A nanobody against the CRISPR Cascade subunit CasE

The surface of CasE covered by this nanobody was built almost entirely from beta strands, with aromatic and aliphatic side chains lying among charged ones. All structures and binding outcomes described here were predictions made by evaluating computer-built interfaces, not measurements.

Target sequence: MYLSKVIIARAWSRDLYQLHQGLWHLFPNRPDAARDFLFHVEKRNTPEGCHVLLQSAQMPVSTAVATVIKTKQVEFQLQVGVPLYFRLRANPIKTILDNQKRLDSKGNIKRCRVPLIKEAEQIAWLQRKLGNAARVEDVHPISERPQYFSGDGKSGKIQTVCFEGVLTINDAPALIDLVQQGIGPAKSMGCGLLSLAPL

Starting nanobody sequence: EVQLVESGGGLVQPGGSLRLSCTTSTSLSRFIALGWYRQAPGKQRELVASIGINNYTEYADSMKGRFTISRDNARNTVFLEMNNLTTEDTAVYYCNAKKLVSFPHAYDYWGQGTQVTVSS

Structure prediction before any mutation:
């Protein structure tokens, strides 16, 4: 698994849809591959472009669209009981029944995804997603402004929360799996990359 | 401004014990880790012990069960119990507190230090 610092050209970073498309240019030899990368947008709208931390199964390659500044291969040395710094941009949501009781194709009331707004619900969501892999000791959820995007005739809005804090490792293999798979929805929009650092 | 005040240092005979205390001007819950470091003359400052927000403790190998770090959140105090002291433990002992700034960076607060002298 590789962790890379990447700059996406300004022309490809006007919205999250374009940014995601630009990141695919880092993997030119994989036309049929499923997405196997996660990313965290660190700085937007710099003179150089958009600064992104990229986690990928394959080594990325610089192109005209996206420049790899540095890459390292990641080896996890996680010990149960050890506290770590973490950072996660996420899209905490819940599913509710349609308030107009419209029906789906099977005759059931439609289900809608809505963002979790209250901090207590956001923290509870995070702990559920971590499951038995880790326990949150301290966390500071920061709700971010909604981002709007459009592409391929579609438009949308995403509400994100950036979590920063301390977690304790409870099951190291399970936590490694979560880091690799990503946490929660909207991975194509820069959510789900769990970053860990020593205290 | 965060202030750390150490106490409990002094002169002790080899094999003796001391308890160091560090009182903070703010709640201990504002820190992700608390610790004790020491610096002997002519040497670099080295970790002695640390205690994390989850009470996970870490000790330098040379302390090998002789030292115990603990904290009292109600009194904003962190302790270092030092047993079976030797002349090699003679140093200035510094209290440290780490506060999360922005991932992955933390800010270190330091006390002024307290002298521990082990001599016969």
């Amino acid at each position: 698994m590789y962790l890379s610092k990447v700059i996406i050209a300004r022309a490809w970073s006007r919205d999250l849809y374009q940014l995601h498309q630009g990141l695919w240019h880092l993997f030119p030899n994989r036309p049929d591959a499923a997405r196997d990368f996660l990313f965290h947008v660190e700085k937007r709208n710099t003179p150089e472009g958009c600064h992104v931390l990229l986690q990928s199964a394959q080594m990325p390659v610089s192109t005209a669209v996206a420049t790899v500044i540095k890459t390292k291969q990641v080896e996890f040395q996680l010990q149960v009981g050890v506290p770590l710094y973490f950072r996660l941009r996420a899209n905490p949501i819940k599913t509710i029944l349609d308030n107009q009781k419209r029906l789906d194709s099977k005759g059931n009331i439609k289900r809608c995804r809505v963002p979790l707004i209250k901090e207590a619900e956001q923290i509870a969501w995070l702990q559920r997603k971590l499951g038995n892999a880790a326990r949150v000791e301290d966390v500071h959820p920061i709700s971010e402004r909604p981002q709007y995007f459009s592409g391929d005739g579609k438009s949308g809005k995403i509400q994100t929360v950036c979590f920063e804090g301390v977690l304790t490792i409870n099951d190291a293999p399970a936590l490694i799996d979560l880091v690799q798979q990503g946490i929660g929805p909207a991975k194509s929009m820069g959510c789900g990359l769990l970053s860990l650092a020593p205290l | 401004e965060v202030q750390l005040v150490e106490s409990g240092g002094g002169l002790v005979q080899p094999g003796g014990s001391l308890r160091l205390s560090c009182t903070t001007s703010t709640s201990l819950s504002r820190f992700i880790a608390l610790g004790w470091y020491r610096q002997a003359p002519g040497k670099q400052r080295e970790l002695v012990a640390s205690i994390g927000i989850n009470n996970y403790t870490e000790y330098a190998d040379s302390m090998k069960g002789r030292f115990t770090i603990s904290r009292d959140n109600a009194r904003n105090t962190v302790f270092l119990e030092m047993n079976n002291l030797t002349t090699e433990d003679t140093a200035v002992y510094y209290c440290n507190a780490k506060k999360l700034v922005s991932f992955p960076h933390a800010y270190d607060y330091w006390g002024q230090g307290t002298q521990v002298t082990v001599s016969s």

Residues are numbered sequentially along each chain, not by an antibody scheme. In each round, replacements were made in the current lead, meaning the best design so far, and the variant was compared with it.

Round 1. G52Y put a tyrosine in the binder's CDR2, where glycine had made no consistent contact with the target. Due to this replacement, the predicted interaction was greatly reinforced, and the variant became the current lead. The new ring lay against target P83 and L199, probably covering nonpolar surface that glycine, with no side chain, could not reach.

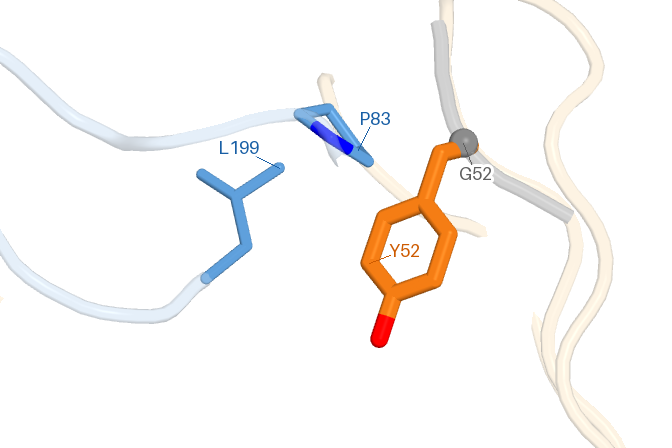
G52Y beside target P83 and L199, with the old side chain in gray, the new one in orange and target residues in blue. Only one of the repeated predictions is pictured each time, with dashes for its possible hydrogen bonds; a bond that most other predictions lack is treated as absent in the text.

Round 2. L100Y/F103L changed CDR3. Binder L100 had touched target Y85 and G165, while F103 had rested against target Y85, F86, R87, E164, S195, L196 and A197, with backbone hydrogen bonds to Y85 and E164. The pair, applied to the current lead, yielded a far looser predicted binder and was dropped. The variant could not be placed reliably on CasE. Losing the broadly engaged ring at 103 was a plausible cause, but neither replacement was tested alone.

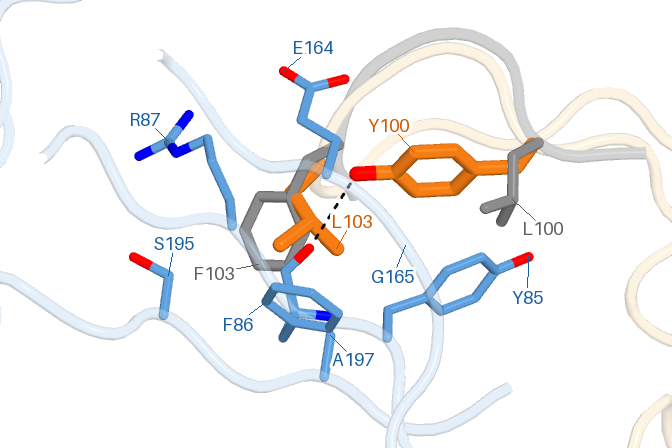
L100Y/F103L among target Y85, F86, R87, E164, G165, S195 and A197.

Round 3. N54I replaced a CDR2 asparagine that had hydrogen-bonded to target T168 and the backbone of target G81, while touching P83 and E137. The computed effect was strongly unfavorable for binding, so N54 stayed. No trustworthy binding arrangement emerged. Isoleucine is similar in size, but its side chain cannot form hydrogen bonds, which likely left the target's polar groups without a partner.

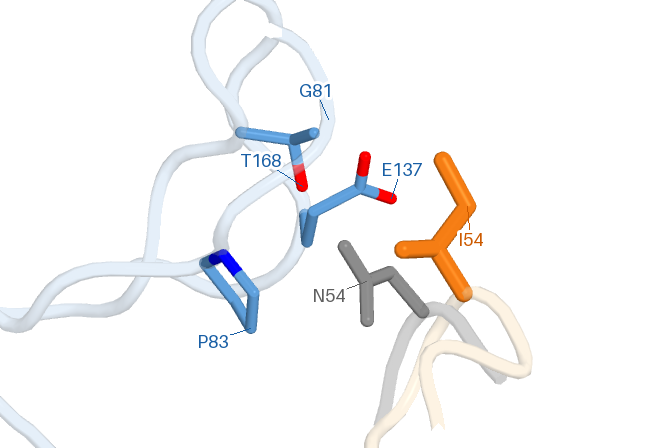
N54I with target G81, P83, E137 and T168.

Round 4. N54S put a smaller polar residue in place of the same asparagine, the binder's link to target G81 and T168. In the model, it appeared to impair binding severely, and it was discarded. Serine kept only the contact with target E137. Its hydroxyl was presumably too close to the backbone to span the partners that the amide had joined, so polarity alone did not suffice.

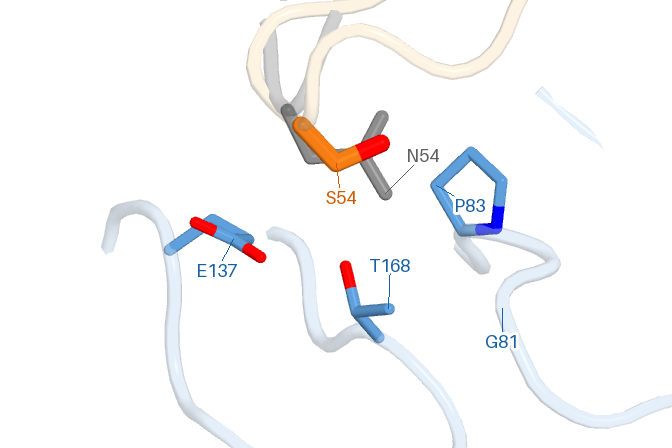
N54S with target G81, P83, E137 and T168.

Round 5. L100F placed a ring where the binder's leucine had met target Y85 and G165. When it was modeled, the stability of the complex was essentially unaffected, and L100 was retained. Phenylalanine kept both neighbors and also reached target E164, but binder I53 lost touch with target V166. The gain and the loss may have offset each other.

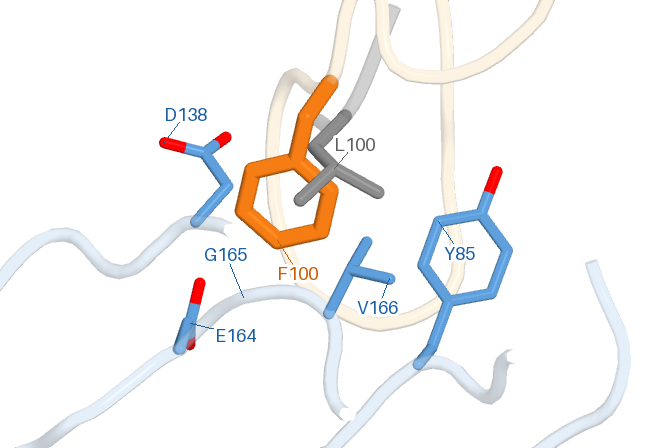
L100F near target Y85, D138, E164, G165 and V166.

Round 6. Y56F removed the hydroxyl from a CDR2 tyrosine lying against target V82 and P83. It made predicted binding little different, and the current lead stood. Phenylalanine preserved those contacts and added target G81, suggesting that the ring supplied the useful packing and the hydroxyl mattered little.

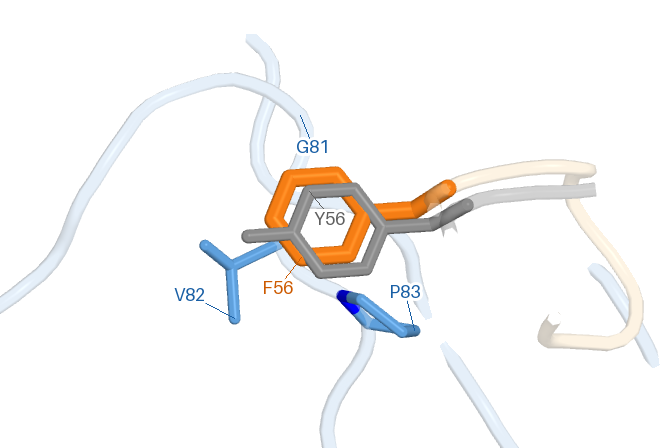
Y56F alongside target G81, V82 and P83.

Round 7. L100F/S102G combined the ring at 100 with removal of a nearby side chain. Binder L100 had contacted target Y85 and G165, while S102 had only grazed target Y85 and E164. With both replacements, the predicted strength of the interaction was largely undisturbed, and neither was kept. F100 touched target Y85, H140, E164 and G165, G102 brushed target E164, and binder I53 again parted from target V166. Since L100F alone had also been neutral, the serine side chain probably contributed little.

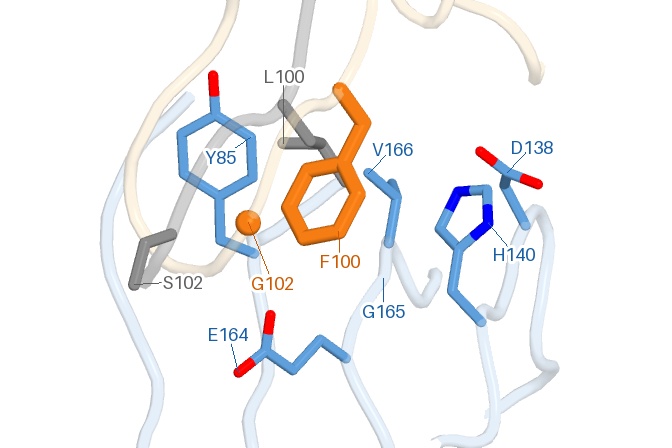
L100F/S102G with target Y85, D138, H140, E164, G165 and V166.

Round 8. S102L enlarged the binder serine that sat at the fringe of target Y85 and E164. Applied to the current lead, it yielded a looser predicted binder and was set aside. Leucine made the same marginal contacts, so these did not explain the decline. It may have added nonpolar bulk with nowhere to bury it.

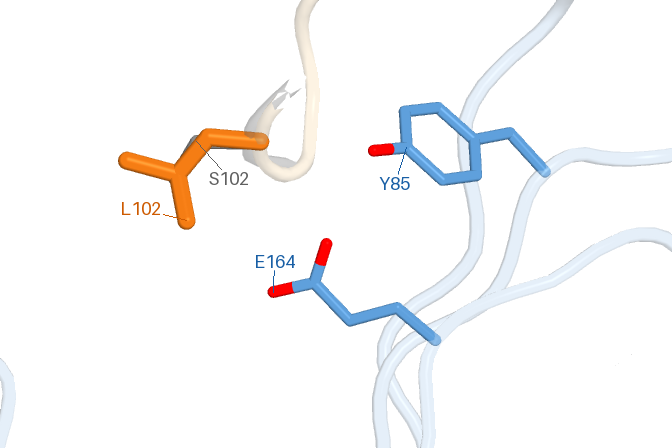
S102L near target Y85 and E164.

Round 9. S102W exchanged that serine, with its faint contact to target Y85 and E164, for the largest aromatic residue. The predicted effect was highly unfavorable for binding, and serine remained. W102 made a backbone hydrogen bond to target Y85, but its rings found no steady packing. Accommodating them may have disturbed CDR3 at a cost greater than that bond could repay.

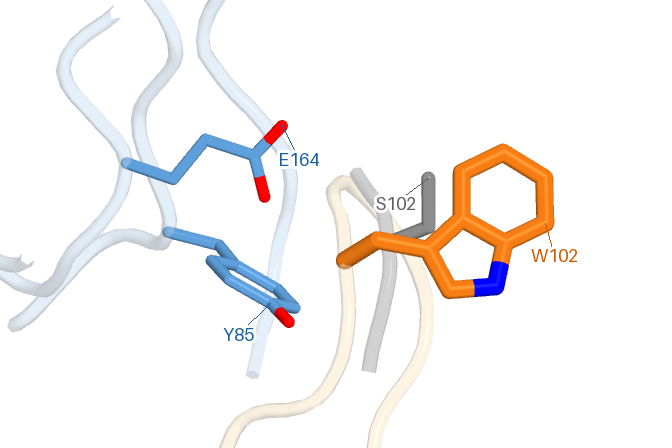
S102W near target Y85 and E164.

Round 10. P104L replaced a CDR3 proline that had only skimmed target Y85 and A197. As modeled, it appeared to enhance binding, and it joined G52Y in the current lead. Leucine settled against target Y85. Elsewhere, binder I32 gained target D138, and binder L100 gained D138 and H140. Binder I53 lost target V166, while binder F103 lost its contact with L196 and its backbone hydrogen bond to E164. Proline restricts the backbone, so the benefit may have come from the loop resettling as well as from leucine's own packing.

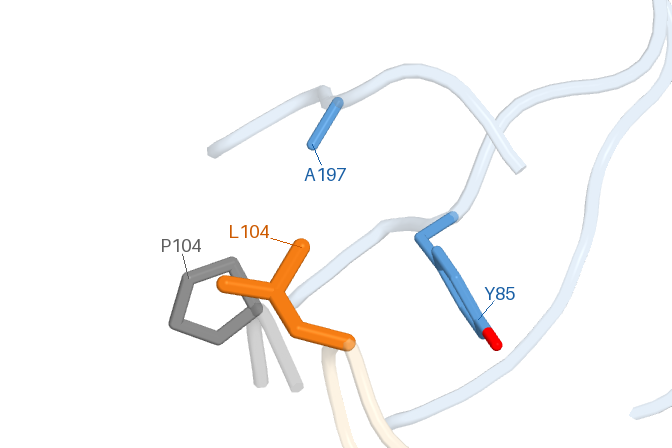
P104L with target Y85 and A197.

Round 11. I32H brought a polar ring into CDR1, where isoleucine had contacted target Y85, D138 and V166. When it was modeled, the complex was greatly destabilized, so I32 was kept. Histidine hydrogen-bonded to target D138 and still touched V166, but left Y85. Binder L100 lost target D138 and H140, and binder F103 traded packing against E164 for a backbone hydrogen bond to it. The added bonds apparently could not make up for lost packing and the cost of drawing a polar group out of water.

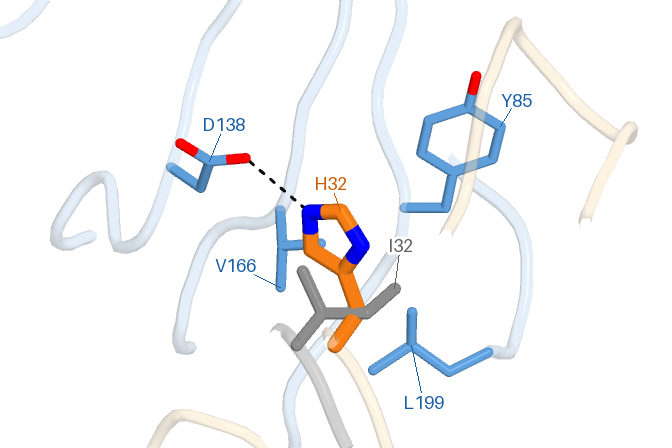
I32H among target Y85, D138, V166 and L199.

Round 12. I32V trimmed one carbon from the binder isoleucine that spanned target Y85, D138 and V166. It made predicted binding weaker and was not adopted. Valine reached target D138 and V166 but not Y85. Binder L100 lost target D138, although F103 regained its backbone hydrogen bond to target E164. Both replacements at 32 gave up target Y85, suggesting that isoleucine's nonpolar reach mattered.

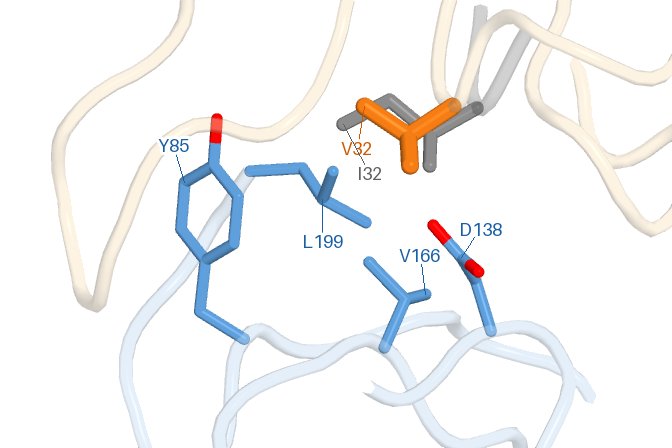
I32V among target Y85, D138, V166 and L199.

Round 13. N54D substituted a carboxylate for the binder amide that bridged target G81 and T168. Due to this replacement, the predicted interaction was badly undermined, and N54 again stayed. The model found no dependable placement for the variant. Aspartate has nearly the same shape, but its charged side chain cannot donate a hydrogen bond and might be repelled by target E137. Together with the isoleucine and serine results, this pointed to a need for a neutral donor of asparagine's length.

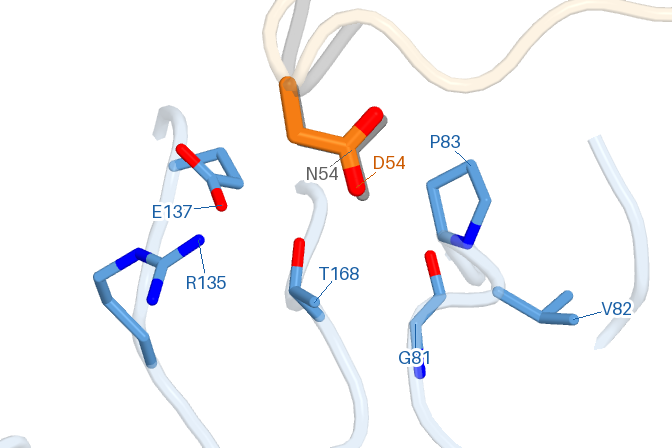
N54D laid onto the earlier design's pose, with target G81, V82, P83, R135, E137 and T168.

Round 14. Y52W enlarged the binder ring resting on target P83 and L199. Applied to the current lead, it yielded a binder expected to hold more loosely, so tyrosine was retained. Tryptophan touched the same residues, while binder L100 lost target D138 and binder F103 recovered its backbone hydrogen bond to E164. The local contacts offered no clear explanation, though the larger ring may have nudged the nanobody out of position.

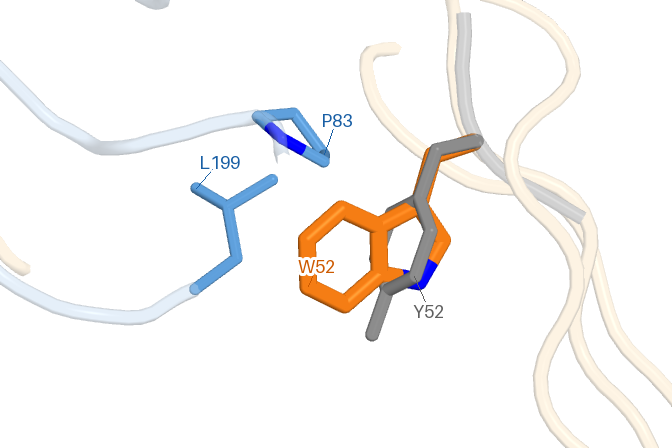
Y52W beside target P83 and L199.

Round 15. S102Y returned to the binder serine that lightly brushed target Y85 and E164. Its computed effect was very unfavorable for binding, and it was dropped. Tyrosine merely grazed target E164. Binder I32 and L100 both lost target D138, and L100 also lost H140, although binder L104 gained target A197 and F103 regained its backbone hydrogen bond to target E164. As with leucine and tryptophan, bulk at 102 seemed to burden the loop without earning packing of its own.

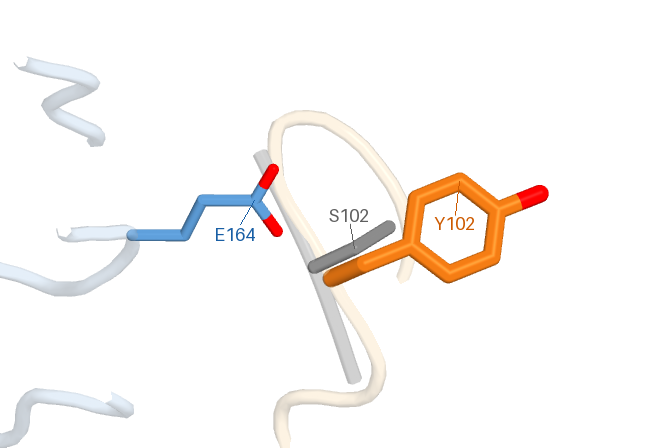
S102Y near target E164.

Round 16. F103Y/L104R altered adjacent CDR3 residues. Binder F103 had contacted target Y85, F86, R87, E164, S195 and A197, and L104 had leaned on target Y85. Modeled together, the replacements appeared to enhance binding, and both entered the current lead. Y103 kept the old contacts, added target L196 and hydrogen-bonded to its backbone. R104 lay against target Y85 and A197, plausibly using the long hydrocarbon stretch of its side chain. This round alone could not show which replacement was responsible.

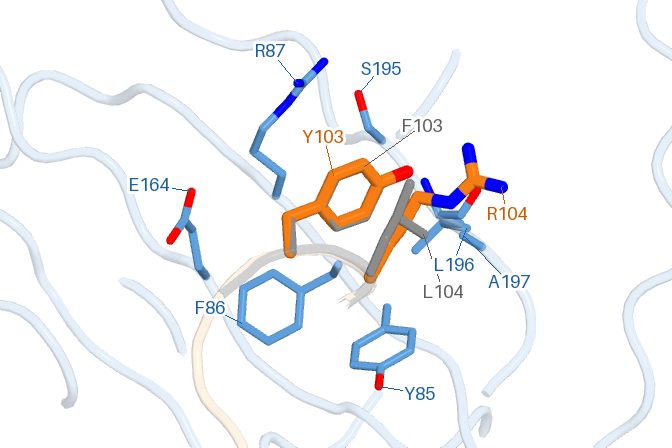
F103Y/L104R among target Y85, F86, R87, E164, S195, L196 and A197.

Round 17. Y52D put a short acidic side chain where the binder's tyrosine had covered target P83 and L199. When it was modeled, the complex was severely destabilized, and the current lead stood. No convincing bound position was found. Aspartate probably both removed the ring's packing and brought a charge up to a nonpolar patch.

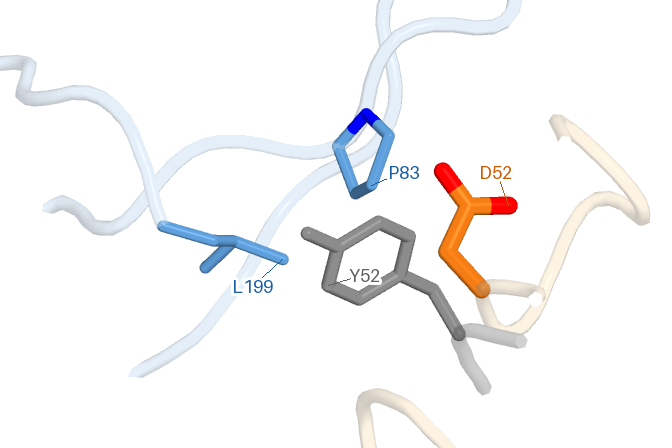
Y52D beside target P83 and L199.

Round 18. Y103F restored phenylalanine while leaving binder R104 in place. The tyrosine had hydrogen-bonded to the backbone of target L196 and touched Y85, F86, R87, E164 and S195 through A197. The reversal made predicted binding about the same, so Y103 was kept. Phenylalanine retained all the packing without the hydrogen bond. The hydroxyl therefore seemed dispensable, pointing to L104R as the main source of the gain in round 16.

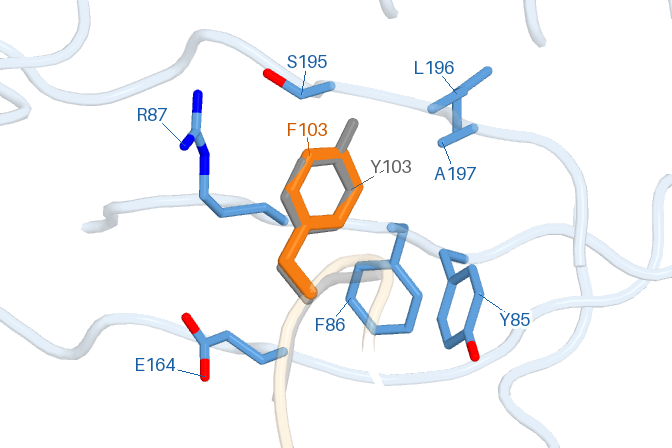
Y103F among target Y85, F86, R87, E164, S195, L196 and A197.

The best design overall was the one from round 16. It differed from the start by G52Y/F103Y/P104R, had a confidently modeled interface and was predicted to bind far better than the starting nanobody.

Final nanobody sequence: EVQLVESGGGLVQPGGSLRLSCTTSTSLSRFIALGWYRQAPGKQRELVASIYINNYTEYADSMKGRFTISRDNARNTVFLEMNNLTTEDTAVYYCNAKKLVSYRHAYDYWGQGTQVTVSS

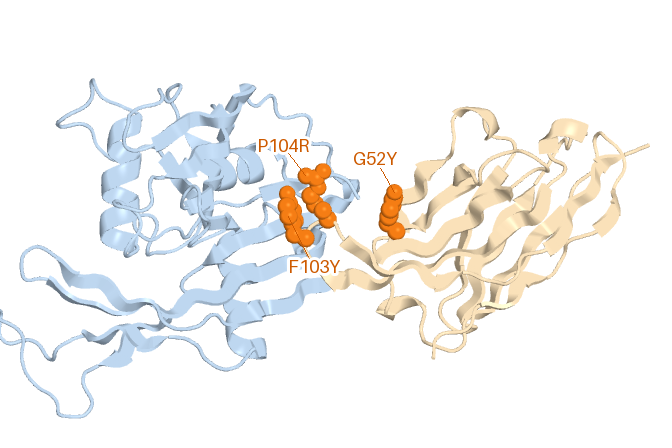
The whole final complex, with the target in pale blue, the binder in pale orange and the side chains that differ from the start as orange spheres.

For this face of CasE, the predictions favored a CDR2 gathered around target P83. Binder position 52 did best with tyrosine against target P83 and L199, the largest predicted gain of any round, while tryptophan fared worse and glycine and aspartate far worse. Binder position 54 called for asparagine, bridging target G81 and T168. At binder position 56, either tyrosine or phenylalanine served.

Around target Y85, the predictions favored isoleucine at binder position 32, leucine or phenylalanine at 100, and phenylalanine or tyrosine at 103, where the ring also reached the target strand from S195 to A197. At binder position 104, leucine improved on proline, and arginine, touching target Y85 and A197, appeared better still.

The predictions argued against bulky residues at binder position 102, a shorter or polar side chain at 32, aspartate at 52, any of the tested substitutes for N54, and the L100Y/F103L pair. A new hydrogen bond was a poor guide by itself, and the favored designs added well-fitted packing while preserving the bonds that N54 already made.